Substitutions in a minibinder against biotin carboxyl carrier protein

The target was bacterial biotin carboxyl carrier protein of acetyl-CoA carboxylase: MTKEEIKELVNLFAEANISKIKIKEQDGFEIELERDMCCDVPAPVCPPVPAPQPINVSVVNEAQPSQSVKSNKPSINSPMVGTFYQAPSPGAAPFVKVGSTVKKGDTIAIIEAMKIMNEIEAEFDCRIAEILVADGQPVEFGMPLFAVEKL

The starting binder had 93 residues: GPAAADAARYANVDVSLTFRDPNTGRIYRNRLPGLANYGPEYRRELRRYIAELKRRAARASAALRRGYEMEVQQLETILRVIEILPRNRAAHQ

The predicted pose of the binder on its target:
Amino acid sequence: MTKEEIKELVNLFAEANISKIKIKEQDGFEIELERDMCCDVPAPVCPPVPAPQPINVSVVNEAQPSQSVKSNKPSINSPMVGTFYQAPSPGAAPFVKVGSTVKKGDTIAIIEAMKIMNEIEAEFDCRIAEILVADGQPVEFGMPLFAVEKL
Amino acid sequence: GPAAADAARYANVDVSLTFRDPNTGRIYRNRLPGLANYGPEYRRELRRYIAELKRRAARASAALRRGYEMEVQQLETILRVIEILPRNRAAHQ
């Protein structure tokens, strides 16, 4: 990379909503820009953000409707629109299979859009109970991808 | 030819970006395998795709709109990154 490319990337990083950029070249050259993007407001807690939590209160009112997973098991849902893939590349082994145990932060799938691969991470330690979508299936925001059992 | 040489040269330049949604804290990790896949024709198609997502966002329910808007924000930023790298290398023409 040239000095000018680096300067432009640093400027972009400073103004965009990016916490990390990594560029790796074939000759082994690698650059990584990273910042701590903790909230500017003190989160009321270091986070047990009441994440989209387990729907253990599905009774939130049948405000329902419809898109609730009828299963009592929590699910991991798509964070974006794209195409679901179970493996990091064609012909590679899948990240997980039914019965796999994963830790929070482990990559479990990819959602691809416009040749850009979005790595989906497990949001909590869990076991994969069922894979709810097929390899290569189009997915929407919020579509369940995995039924899981919290550990 | 020169286009093929450029494609081979860029094929092993990988780009990764991590975004954080400031409202939810959710992390989005994007990987661009092989920079040669992101030339001018791709960038035109990506701009069209972004425009389509914006149209979908305008017509979507509030829940789906947020998803489209987050994807648009990521793609627009990615487009800026890929315009920096190939353009600067090609500028040595």

In the starting complex, the binder's first strand paired with target Ser19 to Lys24, and its second with target Met117 to Glu119. Its first helix lay against target Met114 and Lys115, while its second ran from target Met80 and Val81 to the target's N-terminal helix. All structures and binding effects here were computed, and none was measured.

Round 1 combined p.Thr18Val and p.Asn88Leu. Binder Thr18 had made backbone hydrogen bonds with target Ser19 and Lys20, and binder Asn88 had rested on target Glu5. The pair was predicted to match the starting design and was set aside. Both replacements kept those contacts, probably because strand pairing uses the backbone and valine closely resembles threonine in shape.

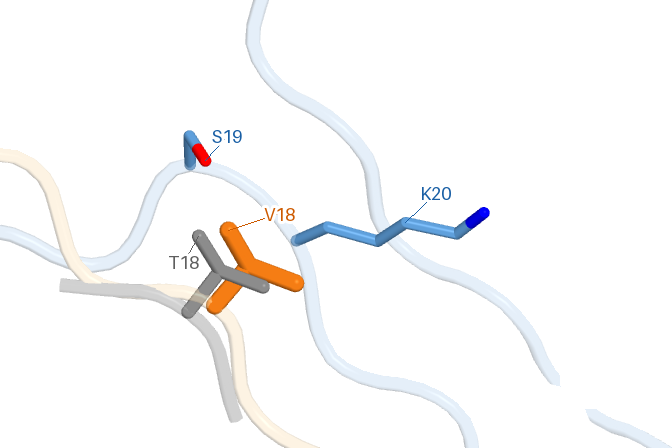
The p.Thr18Val substitution beside target Ser19 and Lys20, with the old side chain gray, the new one orange and target residues blue. Throughout, dashed lines are the polar contacts of just the one model drawn; a bond that most other predictions lack is treated as absent in the text.

Round 2 tried p.Pro33Arg and p.Leu46Phe. Binder Pro33 had grazed target Lys115, and Leu46, in the first helix, had touched target Met114. With these substitutions, predicted binding held steady. Arg33 found no lasting partner, while Phe46 additionally reached target Ile116. This hydrophobic patch apparently had room for a ring without needing one.

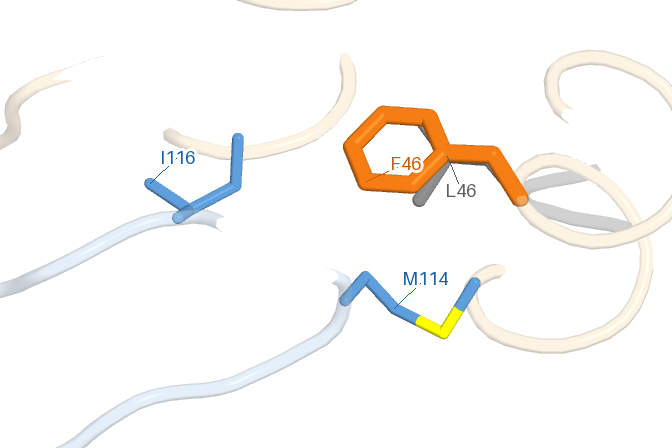
The p.Leu46Phe substitution with target Met114 and Ile116.

Round 3 paired p.Asp14Asn with p.Leu85Phe. Binder Asp14 had bonded through its backbone to target Lys24, and Leu85, in the second helix, had contacted target Met1 and Ile23. The variant did essentially nothing to modelled binding. Asn14 kept the strand pairing, which needs no charge, and Phe85 preserved the hydrophobic contacts while adding target Glu5.

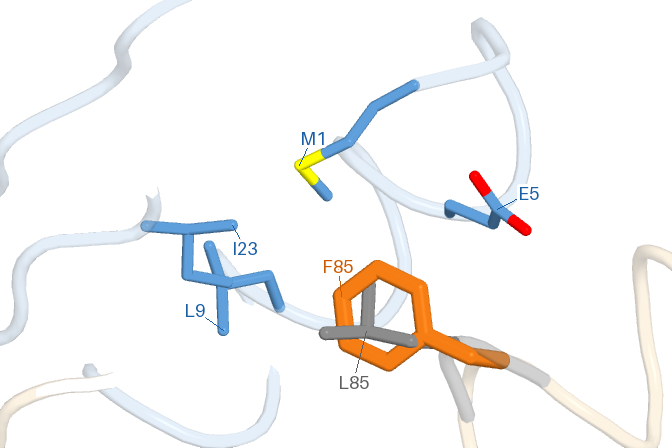
The p.Leu85Phe substitution among target Met1, Glu5, Leu9 and Ile23.

Round 4 combined p.Thr18Val, opposite target Ser19 and Lys20, with p.Ala62Pro, at a second-helix position without stable target contact. In sum, the prediction was a neutral change. Val18 again kept the backbone bonds, suggesting that the hydroxyl was dispensable, and Pro62 stayed off the interface.

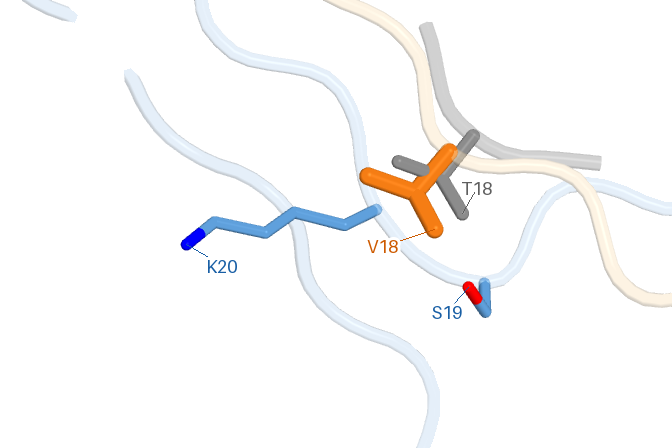
The p.Thr18Val substitution against target Ser19 and Lys20.

Round 5 introduced p.Tyr38Trp and p.Ala63Ile. Binder Tyr38, in a loop, had leaned on target Lys115 and hydrogen-bonded to its backbone; Ala63 had brushed target Phe141. Afterwards, the binder was predicted to hold the target about as tightly as before. Trp38 lost the Lys115 contacts and Ile63 remained marginal, so that loop interaction seemed expendable.

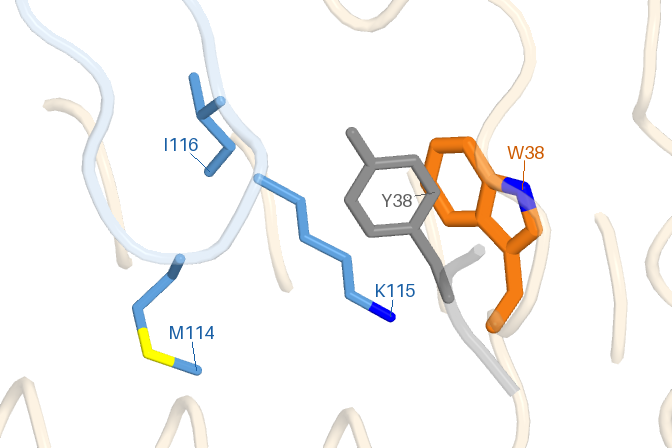
The p.Tyr38Trp substitution near target Met114, Lys115 and Ile116.

Round 6 made p.Leu64Ala and p.Pro86Tyr in the second helix. Binder Leu64 had only skimmed target Phe141, and Pro86 had no regular target partner. If these were adopted, the target was expected to be held more tightly, and the variant became the best design so far. Neither new residue gained a contact, so the interface offered no explanation. Removing a proline, which cannot donate a backbone hydrogen bond, may have steadied the helix, but neither substitution was tested alone.

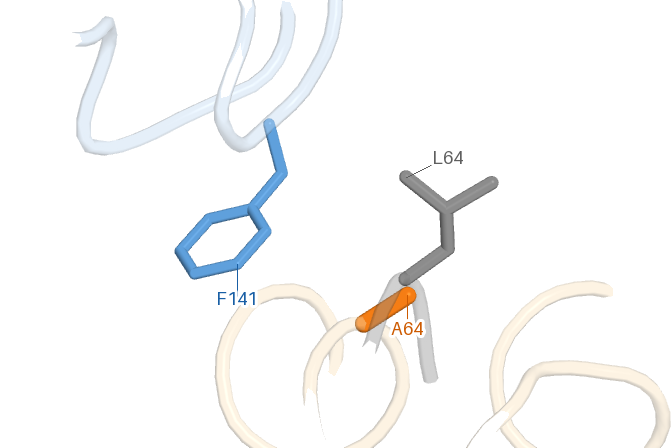
The p.Leu64Ala substitution beside target Phe141.

Round 7 brought p.Tyr42Phe and p.Arg56Gln into the first helix. Binder Tyr42 had lain against target Met114 and Lys115, hydrogen-bonding to the Met114 backbone, and Arg56 had formed a salt bridge with target Glu140. The pair underperformed the best design so far in predicted binding and was dropped. Phe42 kept the packing but lacked the hydroxyl for that bond, and uncharged Gln56 lost Glu140. Either loss could have been responsible.

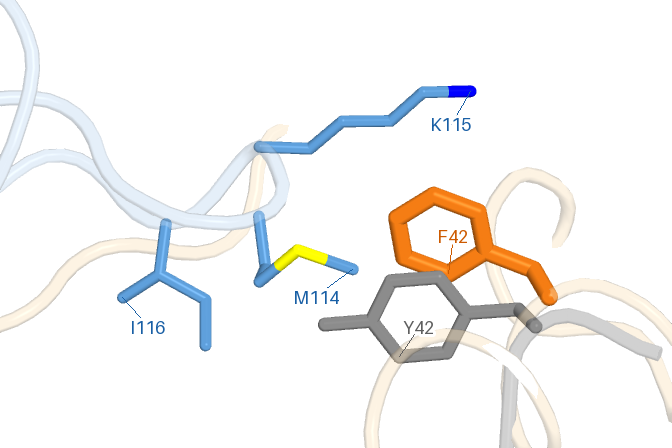
The p.Tyr42Phe substitution with target Met114, Lys115 and Ile116.

Round 8 tested p.Tyr28Ser and p.Glu71Gln. Binder Tyr28, on the second strand, had covered target Pro79; Glu71, on the second helix, had touched target Met80 and hydrogen-bonded to the target's Val81 backbone. With both substitutions, computed binding stayed level. Gln71 kept those interactions, while Ser28 gave up Pro79 for a hydrogen bond to target Asn118, perhaps an even trade.

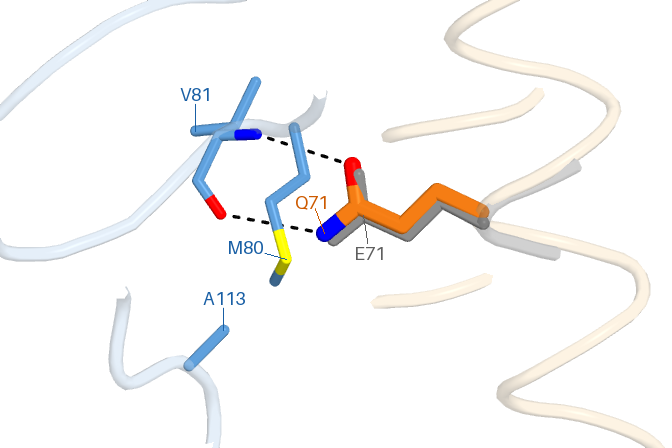
The p.Glu71Gln substitution near target Met80, Val81 and Ala113.

Round 9 combined p.Glu71Arg, at that same contact with target Met80 and Val81, and p.Arg87Phe, where the binder's arginine had paired with target Glu8. The variant left predicted binding essentially unchanged. Arg71 shifted to target Phe141, and Phe87 had no persistent contact. Neither original polar interaction appeared essential, although new packing may have compensated.

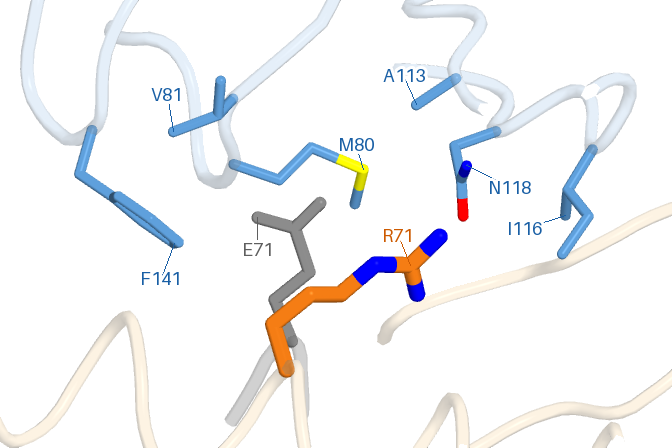
The p.Glu71Arg substitution with target Met80, Val81 and Phe141.

Round 10 paired p.Glu71Gln with p.Leu85Met. Binder Glu71 had engaged target Met80 and Val81, and Leu85 now sat against target Glu5 and Ile23. The computed result was an improvement, and both substitutions were carried forward. Gln71 kept the hydrogen bond and also packed against target Val81, while Met85 retained Ile23. Nearby, binder Asn88 and Arg89 gained contacts with target Glu5. Flexible methionine may have let the helix settle closer, but since p.Glu71Gln had appeared only with other substitutions, the credit could not be divided.

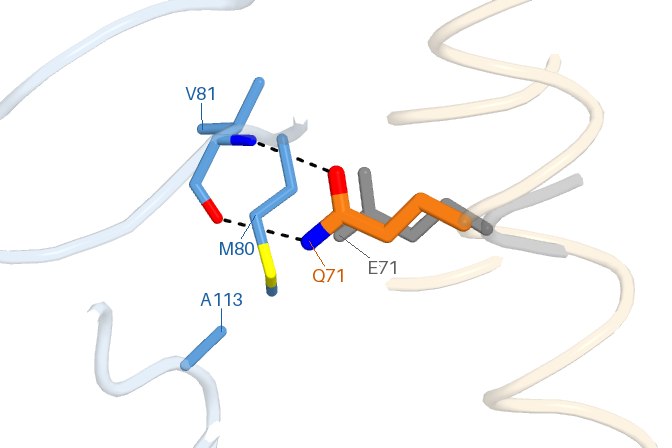
The p.Glu71Gln substitution alongside target Met80, Val81 and Ala113.

Round 11 tried p.Asp14Glu and p.Ala63Lys. Binder Asp14 had paired with target Lys24, and Ala63 had lain at the fringe of target Phe141. After these substitutions, the modelled grip was about as tight as that of the best design so far. Glu14 kept the backbone bond, as asparagine had, and Lys63 stayed peripheral, suggesting that neither side chain mattered much.

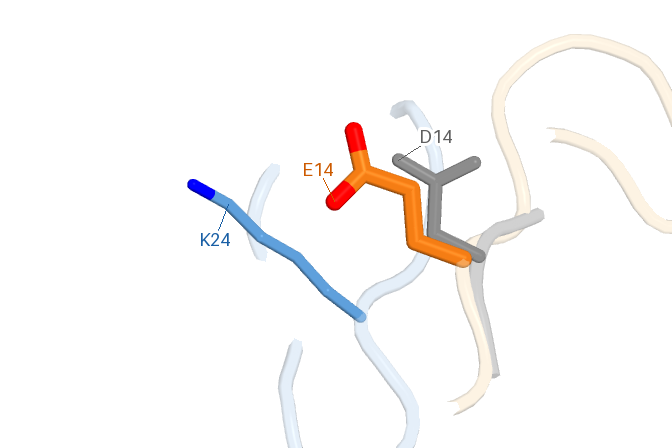
The p.Asp14Glu substitution opposite target Lys24.

Round 12 introduced p.Pro22His and p.Tyr49Trp. Binder Pro22, in a loop, had made slight contact with target Asn17, and Tyr49, in the first helix, had rested on target Met114. If they were adopted, the target was expected to be held equally tightly, so they were not kept. His22 hydrogen-bonded to target Asn17 and touched Met37, and Trp49 extended to target Val81. Binder Arg31 lost its salt bridge with target Glu119, possibly offsetting those gains.

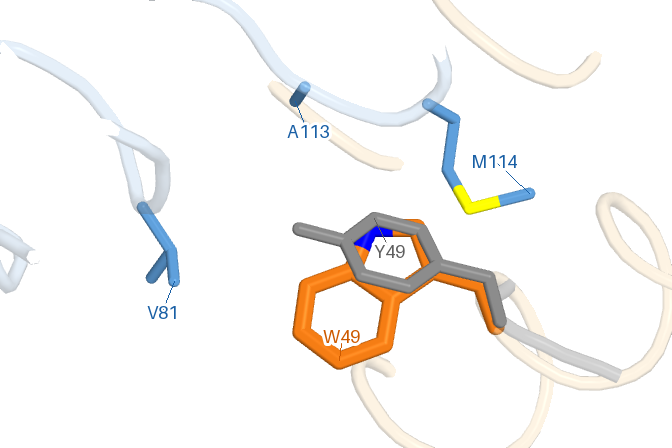
The p.Tyr49Trp substitution among target Val81, Ala113 and Met114.

Round 13 made p.Ala64Val and p.Gln71His. Binder Ala64 had hardly reached target Phe141, while Gln71 had contacted target Met80 and Val81. In predicted binding, the pair matched the best design so far. Val64 now pressed on Phe141, whereas His71 kept only Met80, so the changes may have cancelled.

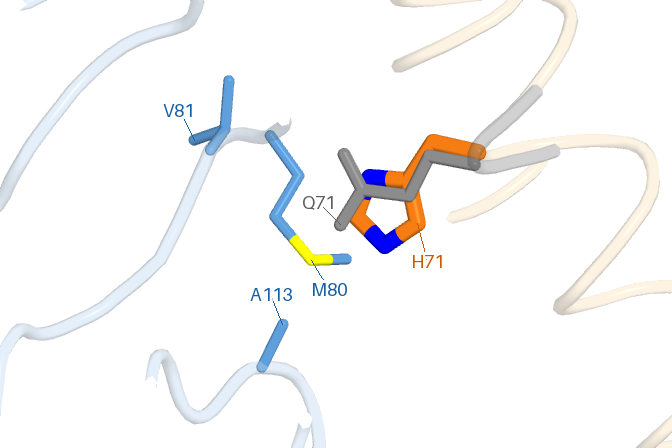
The p.Gln71His substitution near target Met80, Val81 and Ala113.

Round 14 combined p.Tyr68Leu and p.Gln73Tyr in the second helix. Binder Tyr68 had lain on target Val81, and Gln73 had just brushed target Asn17. With these substitutions, predicted binding improved, giving a new best design so far. Leu68 largely withdrew from Val81, but Tyr73 packed against Asn17 and hydrogen-bonded to its backbone. A long ring with a polar tip plausibly suited that target loop, though a contribution from Leu68 could not be excluded.

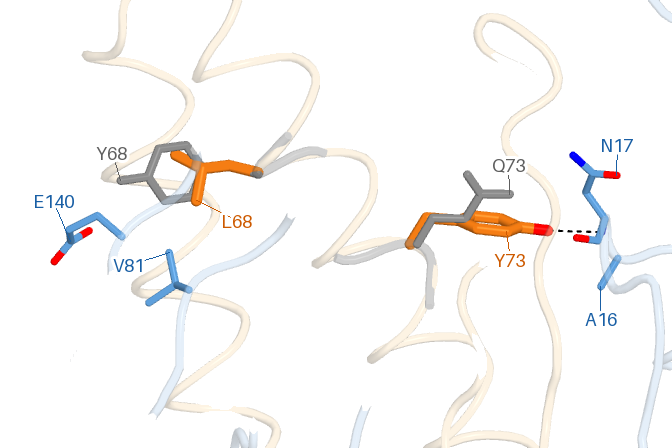
The p.Tyr68Leu and p.Gln73Tyr substitutions with target Ala16, Asn17, Val81 and Glu140.

Round 15 placed p.Arg26Asn and p.Tyr28Leu on the second strand. Both original binder residues had touched target Pro79, and Arg26 had formed a salt bridge with target Glu123. The variant reduced modelled binding and was discarded. Leu28 kept Pro79, but Asn26 lost it and replaced the salt bridge with a hydrogen bond. Since position 28 had earlier tolerated serine, losing the long, charged arginine was the likelier cause, though it was not isolated.

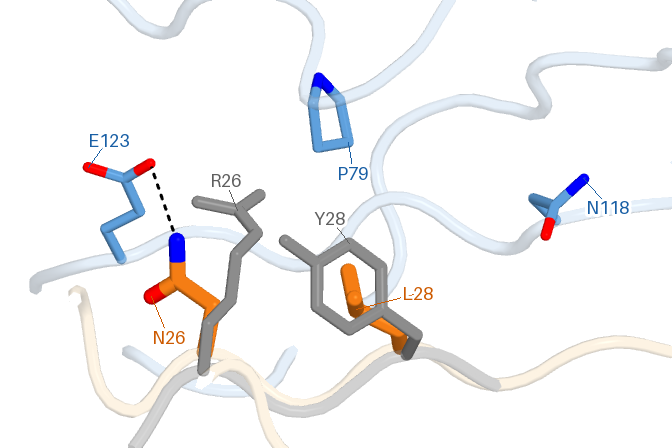
The p.Arg26Asn and p.Tyr28Leu substitutions with target Pro79, Asn118 and Glu123.

Round 16 tested p.Met85Thr and p.Arg89Gln. Binder Met85 had packed against target Ile23, and Arg89 had made salt bridges with target Glu5 and Glu25. The prediction was a large setback, and the pair was rejected. Thr85 scarcely reached Ile23, and Gln89 lost the salt bridges. Removing hydrophobic reach and charge pairing together probably loosened this end of the helix.

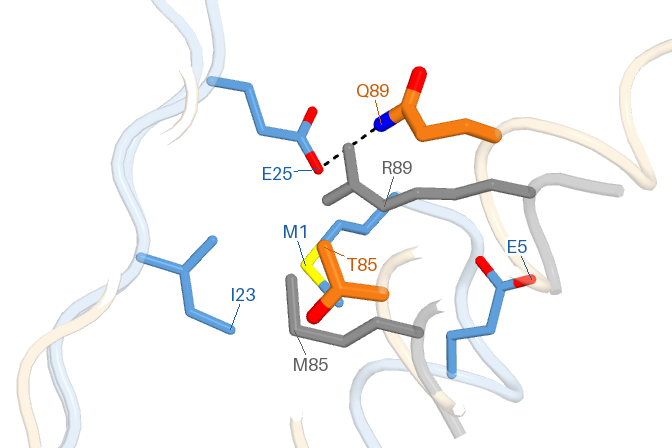
The p.Met85Thr and p.Arg89Gln substitutions among target Met1, Glu5, Ile23 and Glu25.

The best design overall came from round 14 and was predicted to bind far better than the start, with a confidently modelled interface. It carried p.Leu64Ala, p.Tyr68Leu, p.Glu71Gln, p.Gln73Tyr, p.Leu85Met and p.Pro86Tyr, all in the second helix: GPAAADAARYANVDVSLTFRDPNTGRIYRNRLPGLANYGPEYRRELRRYIAELKRRAARASAAARRGLEMQVYQLETILRVIEIMYRNRAAHQ

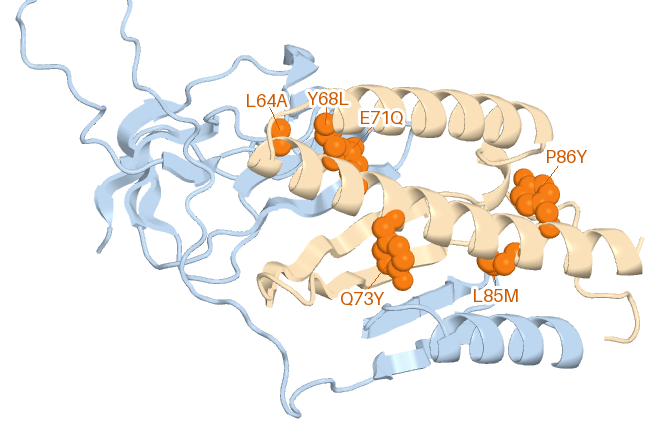
The whole final complex, with the target pale blue, the binder pale orange and side chains that differ from the start as orange spheres.

For this target, the predictions favored a binder that kept both strand pairings, with latitude in the side chains at positions 14 and 18. They favored a sizeable hydrophobic residue at binder 85 against target Ile23, with methionine in the best design, and arginines at binder 26, 56 and 89 facing target Glu123, Glu140, and Glu5 with Glu25. Tyrosines at binder 42 and 73 supplied packing and hydrogen bonds to the backbone of target Met114 and Asn17. Glutamine suited binder 71, although that position was tolerant, and tyrosine in place of proline at 86 accompanied a gain.

Extra bulk at binder 46, 49 or 63 brought no predicted benefit. The changes to avoid were those that removed the arginines' charges, the Tyr42 hydroxyl or the reach of residue 85, bearing in mind that every substitution was judged as one of a pair.